Editing a minibinder against a VOC domain-containing protein

The starting design is a 79-residue helical minibinder that lays its second helix across the strands of its target, a VOC domain-containing protein. The complexes described here are computer models, and every binding outcome is a prediction drawn from them, not a measurement.

Target sequence: MAIRKTYARLWVDDLDASLSSLRPLVGAEPDLRFAFDEIELAAIGDFLVIAGPPEERARYGHGSATVIVDDLDAVVAGLTASGGEITTPEATSPTGRYLYARHAGGAEVEYVEWVPELVDRIIGSRAVRR

Starting binder: SEEEEKKELKEFMKFVKEVRKSFEKEFNENGGKISYQVGLALQVVKDYYEEYKDLFEKYGIDISEYNWLMKNAKEAGFI

Modelled complex:
């Protein structure tokens, strides 16, 4: 039930401008950058920077964070036991499993279980590798 | 070992096939749009191959699915 990475989501108008300001603060280049539809997205440090027209961003941006976890089922069980609820049903993709959940108190978060290879590639080494 | 490397590269090609299936499905069903999960997968495919290109060539692994995917994703403007 370990969280591997928490990304704070930033919705911006211009990805390059945002990366230019974040790069010196983070002290690193983006770990990940790609496009889909009219959206450009980059992961830099603990930020997930999402650029595109407001309408297109809204399709993907109703949560404040994206949290990468080892065991999505365990997260759902703990969340539900604590008064949270699933707001977007679990879906599967080649990169893993994901859903949106609202915590007790109202915070909405995307939880993602990436396939292990993707965790290693994007987040980097774990303290212990098997 | 070479056997483990070949196995990993072949497993990657299975992933590429799954990405192609998801890309075709979403692209065709959503009017030429794809989800961010497929967009991420496309970028991962591209980065992985570029990193391990020499091994794919060394072992002569069939990369026709990779070539198809990169060509079509590029033509669609996603990479």
């Amino acid at each position: 039930m370990a969280i591997r990475k928490t990304y704070a989501r930033l919705w911006v108008d211009d990805l390059d401008a945002s990366l230019s300001s974040l790069r010196p603060l983070v002290g690193a280049e983006p770990d990940l950058r790609f496009a889909f539809d009219e959206i450009e997205l980059a992961a830099i440090g603990d930020f997930l920077v999402i650029a595109g027209p407001p309408e297109e961003r809204a399709r993907y941006g109703h949560g404040s964070a994206t949290v990468i976890v080892d065991d999505l089922d365990a997260v759902v069980a703990g969340l539900t036991a604590s008064g949270g609820e699933i707001t977007t049903p679990e879906a599967t993709s080649p990169t893993g499993r994901y859903l949106y959940a609202r915590h007790a108190g109202g915070a909405e978060v995307e939880y993602v279980e990436w396939v292990p290879e993707l965790v290693d590639r994007i987040i980097g080494s774990r303290a212990v590798r098997r | 070992s070479e056997e483990e490397e070949k196995k990993e590269l072949k497993e990657f090609m299975k992933f590429v096939k799954e990405v192609r299936k998801s890309f075709e499905k979403e692209f065709n069903e959503n009017g030429g749009k794809i989800s961010y999960q497929v967009g991420l997968a496309l970028q991962v495919v591209k980065d992985y191959y570029e990193e391990y290109k020499d091994l794919f060539e060394k072992y002569g692994i069939d990369i026709s699915e990779y070539n198809w995917l990169m060509k079509n994703a590029k033509e669609a403007g996603f990479i």

On helix 2, binder L40 sits among target L32, F34, T95 and W114, binder Y36 leans on target F34 and F36, and binder Q37 meets target S93 and Y98. Farther along, binder E51 forms a salt bridge with target R121. Helix 1 covers P94, in a target loop, with F15, V19 and S22. Between the helices, binder K33 pairs with target E56, and binder I34 makes a backbone hydrogen bond to target D37. All edits are to the binder, and each mutant is compared with the current lead, initially this design.

1. With F15D, predicted affinity is far lower. The phenylalanine ring rests on target P94, and the mutant has no reliable placement. Aspartate probably costs twice, removing an aromatic contact with proline and putting a charge beside a nonpolar surface.

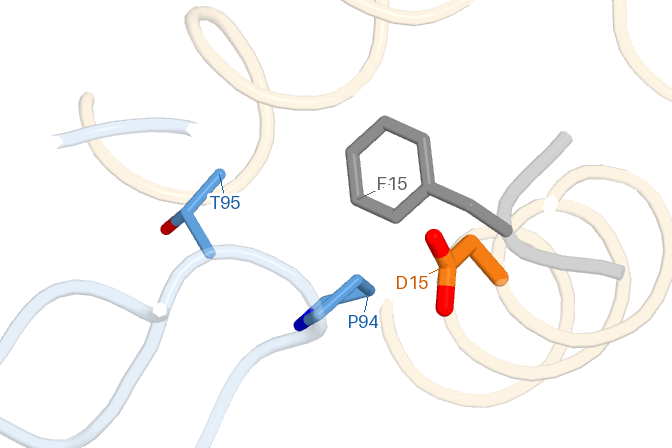
F15D beside target P94 and T95, with the old side chain in gray, the new one in orange and target residues in blue. These views use one predicted model apiece and draw its polar contacts as dashes; the text goes by what most predictions agree on, which may be fewer bonds.

2. Q37E+G39Y+F78L makes the modelled interface deteriorate. In the current lead, Q37 lies against target S93 and Y98, G39 grazes target F34, A35 and F36, and F78 touches target F36 and D37. The mutant's docking is uncertain, so the loss cannot be assigned to the new charge, the added bulk or the missing ring.

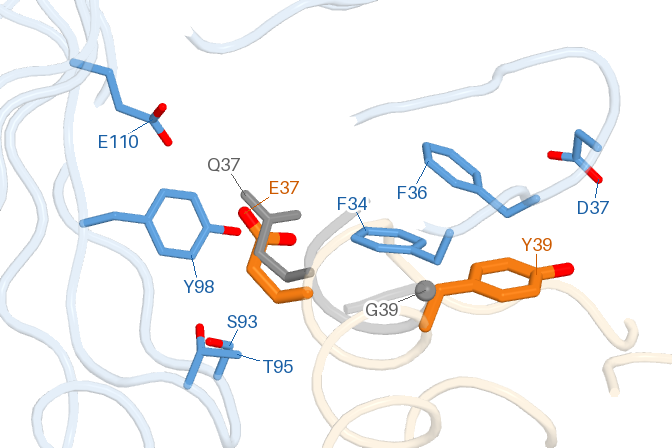
Q37E+G39Y with target F34, F36, D37, S93, T95, Y98 and E110.

3. D47E leaves predicted affinity about the same and is not kept. Either acid on helix 2 only brushes target R121, so the extra methylene apparently buys no useful reach toward the positive charge.

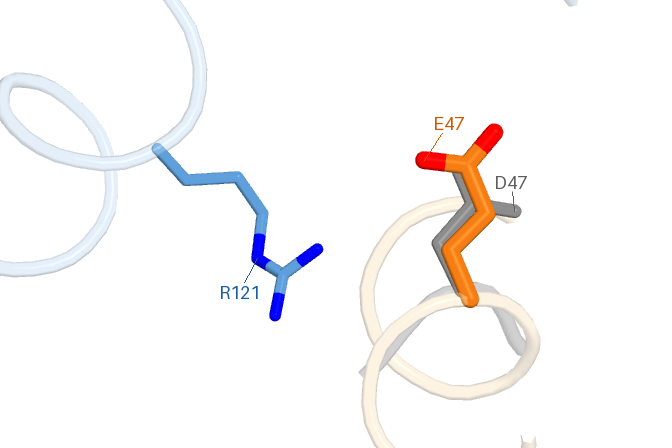
D47E next to target R121.

4. F15N lowers predicted affinity. The ring that covers target P94 is gone, and no dependable binding mode emerges. The neutral amide does less damage than aspartate, suggesting that charge explains part of that earlier penalty and lost packing the rest.

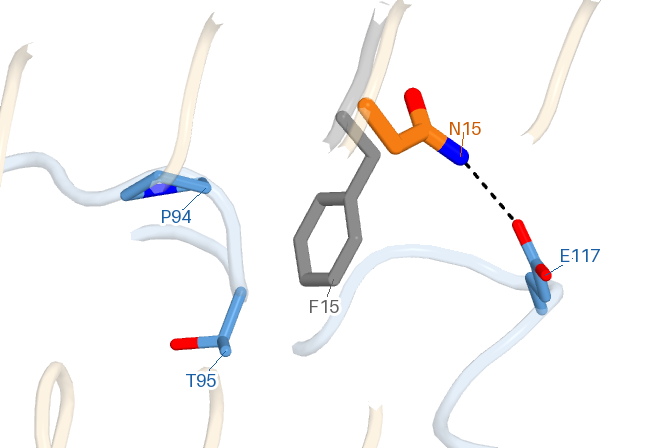
F15N with target P94, T95 and E117.

5. The modelled interface deteriorates with E18L+G39M. Both original residues make only glancing contact, E18 with target P94 and G39 with the target strand from F34 to F36. Methionine may not fit where glycine does, but the edits come together and the mutant's position is too uncertain to tell.

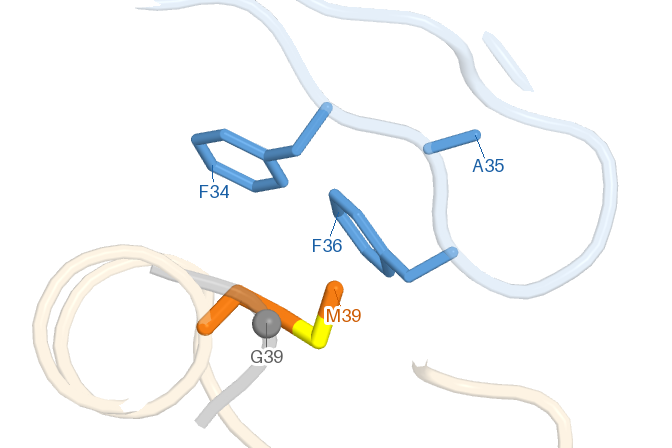
G39M alongside target F34, A35 and F36.

6. I34F+L40Q+Q43R gives much lower predicted affinity. Beforehand, I34 contacts target F36, Q43 contacts target F34, and L40 fills the largely hydrophobic patch of target L32, F34, T95 and W114. Afterward there is no trustworthy arrangement. A polar amide in that patch is a plausible culprit, though L40Q is not tested alone.

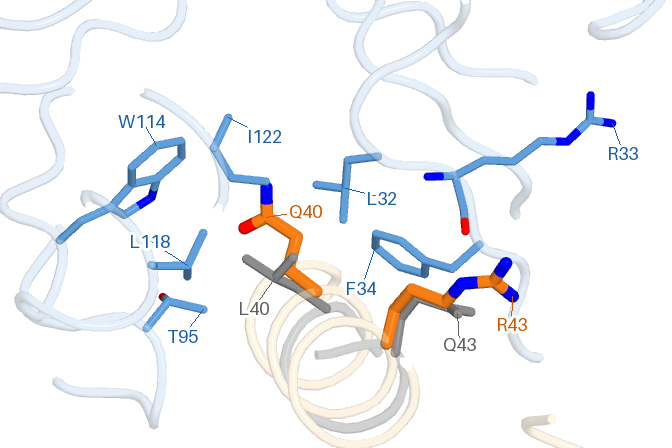
L40Q+Q43R among target L32, R33, F34, T95, W114, L118 and I122.

7. Predicted affinity is lower for F15I. Isoleucine keeps the position facing target P94 nonpolar, yet the complex becomes poorly defined. Hydrophobicity alone seems insufficient, perhaps because a short, branched side chain cannot present a flat face to the proline.

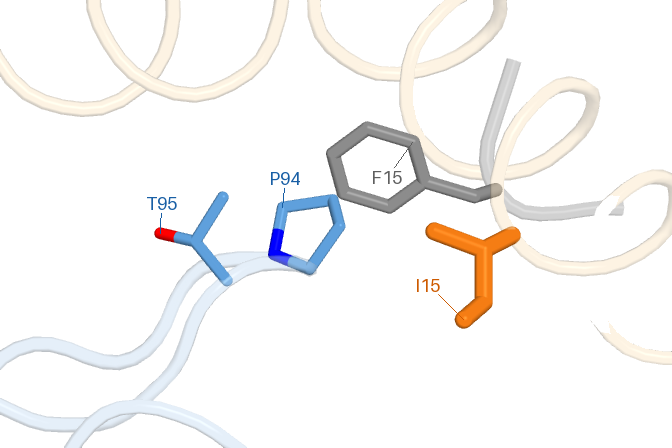
F15I near target P94 and T95.

8. With Q37I, the modelled interface deteriorates. Glutamine lies against target S93 and Y98, both of which carry hydroxyls, while the isoleucine mutant cannot be placed with confidence. This site probably prefers a side chain able to hydrogen bond, and branching near the backbone may also fit poorly.

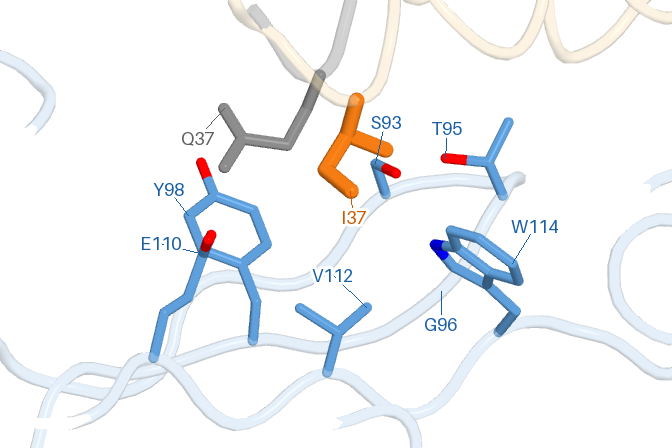
Q37I with target S93, T95, G96, Y98, E110, V112 and W114.

9. G39L results in lower predicted affinity. Glycine just skims target F34, A35 and F36, and leucine leaves the docking unresolved. This single edit suggests that the light contact reflects a close approach of helix to strand, with little room to fill. The losses in the mutants carrying tyrosine and methionine here fit that reading.

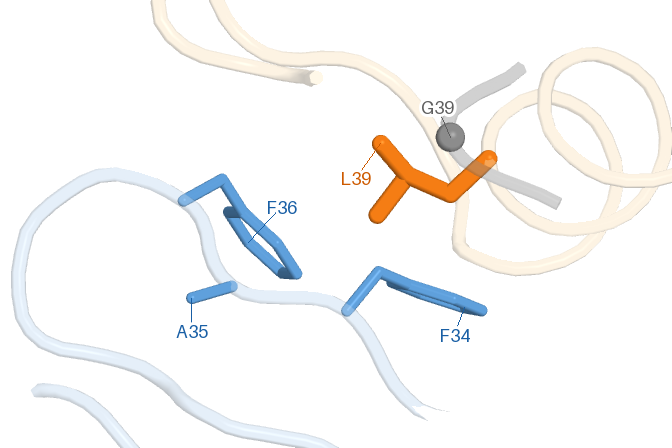
G39L facing target F34, A35 and F36.

10. A41K makes the modelled interface deteriorate sharply. Alanine lightly touches target T95, and the lysine mutant finds no convincing orientation. A long, charged side chain is probably hard to accommodate so close to the target loop.

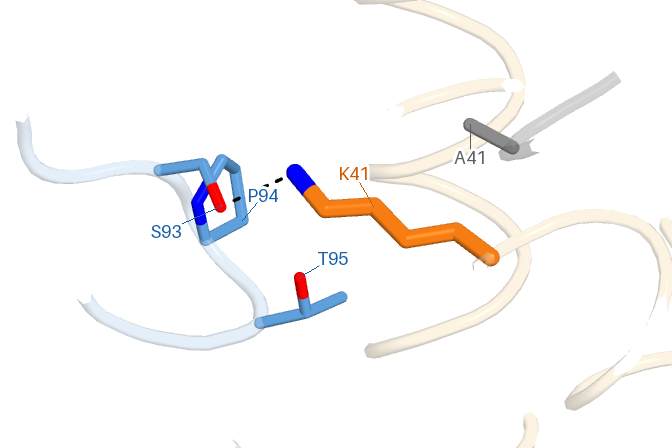
A41K beside target S93, P94 and T95.

11. With V19R+Q43N, predicted affinity is far higher, and this mutant becomes the current lead. R19 contacts target P94 as valine did. N43 keeps the contact with target F34 and adds a hydrogen bond to the backbone of target R33, so the shorter amide may suit the distance to that strand. Elsewhere, binder F15 moves from target P94 to V115 and E117, and binder E18 comes near the like charge of target E117. Binder Y36 loses target F34, and binder L40 loses target W114. The new hydrogen bond is an attractive explanation, but neither edit is isolated.

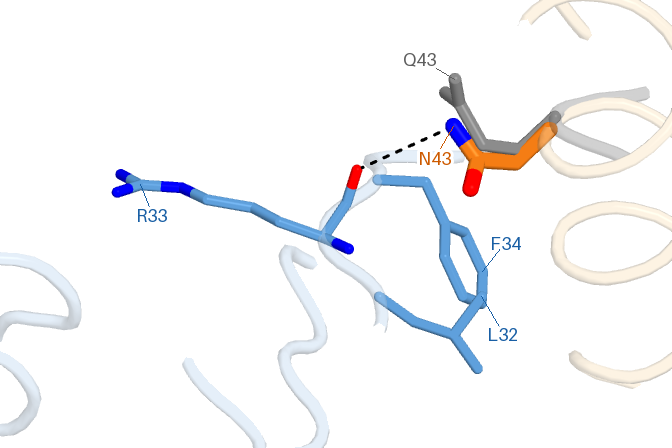
Q43N with target L32, R33 and F34.

12. Q37R+A41G sends predicted affinity far lower. In the current lead, Q37 hydrogen bonds to target T95 and E110 while touching target S93 and Y98, and A41 rests on target P94. The mutant's contacts cannot be read reliably. Arginine may be too long despite the nearby acid, while glycine removes a methyl group and may loosen the helix.

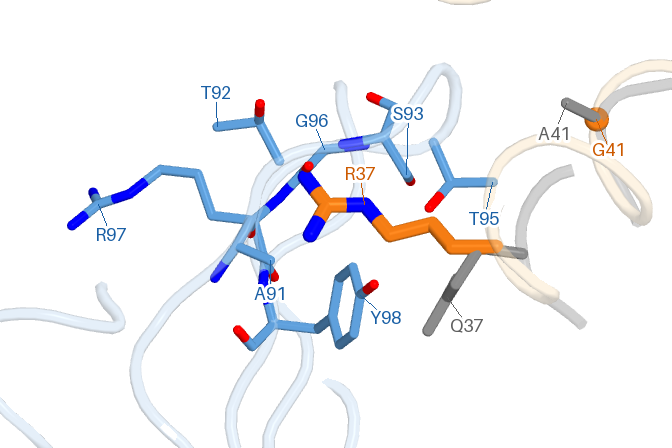
Q37R+A41G laid onto the earlier design's pose, with target A91, T92, S93, T95, G96, R97 and Y98.

13. The modelled interface improves with Q37H, which is carried forward. Histidine retains the hydrogen bonds to target T95 and E110 and the contacts with target S93 and Y98, and it also reaches target V112. Its compact ring seems to add packing while preserving polar interactions that isoleucine cannot supply.

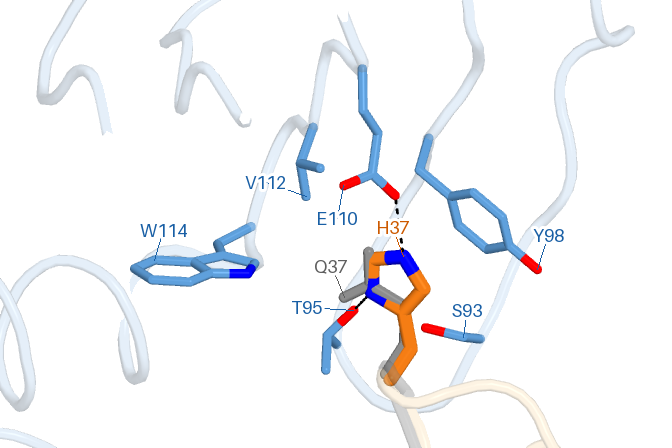
Q37H among target S93, T95, Y98, E110, V112 and W114.

14. R19V+S22A+I79E gives higher predicted affinity, and all three edits enter the current lead. The restored V19 and the new A22 both lie against target P94, although the hydrogen bond from S22 to the backbone of target S93 is lost. Where I79 has no stable contact, E79 sits against target A35 and forms a backbone-to-backbone hydrogen bond with it. The binder also shifts: its F15 returns from target E117 and L118 to P94, its F23 leaves that proline, and its K33 touches target D37 while nearing the like charge of target R59. No single edit can take the credit, but arginine at binder position 19 appears dispensable.

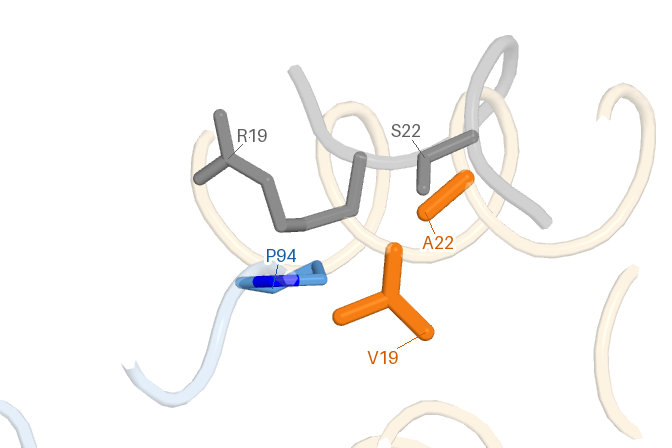
S22A+R19V around target P94, with the old binder laid onto the new pose.

15. For F15W+E18V+E79V, predicted affinity is lower. W15 stays on target P94 and adds a hydrogen bond to its backbone, and V18 makes fuller contact with that proline than glutamate does. Binder F78 also gains target F36. However, V79 loses the hold on target A35, and the backbone hydrogen bond between binder A76 and target D37 disappears. These losses at the binder's C-terminus may outweigh the gains, though the effect of tryptophan cannot be separated out.

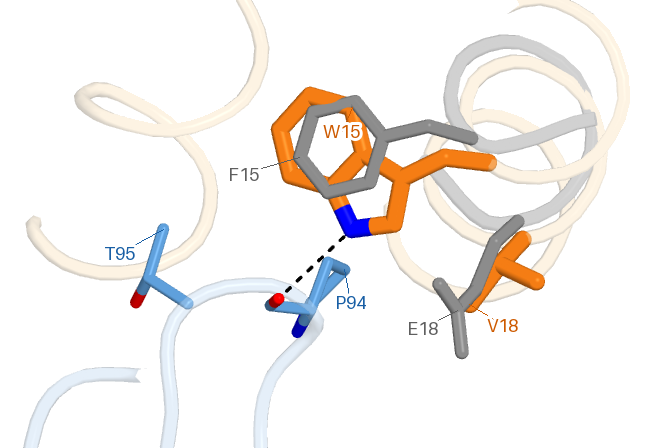
F15W+E18V beside target P94 and T95.

16. The modelled interface deteriorates greatly with S35Q. Serine, in the loop before helix 2, lightly touches target F36, R59, Y60 and Y98, and glutamine still brushes all but Y98. That small difference does not explain so large a loss. Serine often caps the start of a helix, so an effect on the binder's own shape is possible.

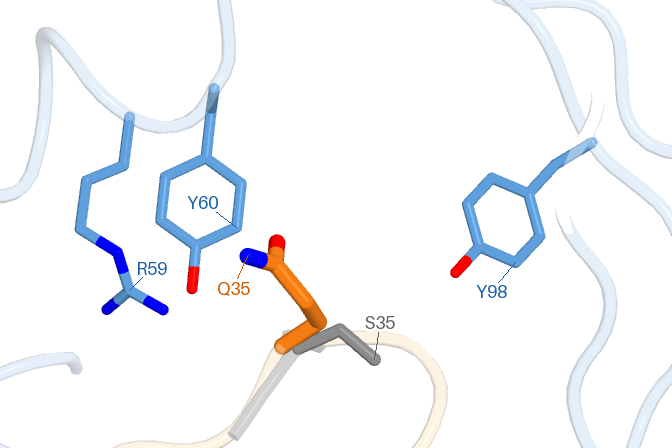
S35Q with target R59, Y60 and Y98.

The best design overall is mutant 14, which differs from the start by S22A+Q37H+Q43N+I79E. Its predicted affinity is far higher than the starting design's, and its interface is modelled with confidence.

Final binder: SEEEEKKELKEFMKFVKEVRKAFEKEFNENGGKISYHVGLALNVVKDYYEEYKDLFEKYGIDISEYNWLMKNAKEAGFE

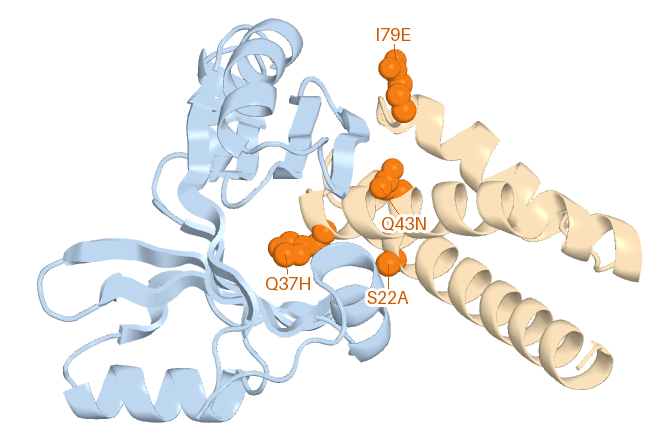
The whole final complex, with the target in pale blue, the binder in pale orange and the side chains that differ from the start as orange spheres.

The predictions favor a binder whose central helix combines hydrophobic packing with compact polar groups. Binder L40 occupies the patch formed by target L32, F34, T95, W114 and L118. Binder Y36 lies against target F36, L41 and Y60, and both it and binder H37 hydrogen bond to target E110. Histidine is the best residue tried at 37, while asparagine at 43, against target F34, has support only from a combined edit.

Around target P94, the favored arrangement is phenylalanine at binder position 15 with small nonpolar residues at 19, 22 and 41. At the edges, binder K33 and E51 form salt bridges with target E56 and R121, and binder A76 and E79 make backbone hydrogen bonds with target D37 and A35. The models favor keeping binder G39 and S35, and they argue against bulk at 39, lysine at 41, isoleucine at 37 and removing the ring at 15. More tentatively, they also disfavor a polar residue at 40 and edits that release the binder's C-terminus from the target.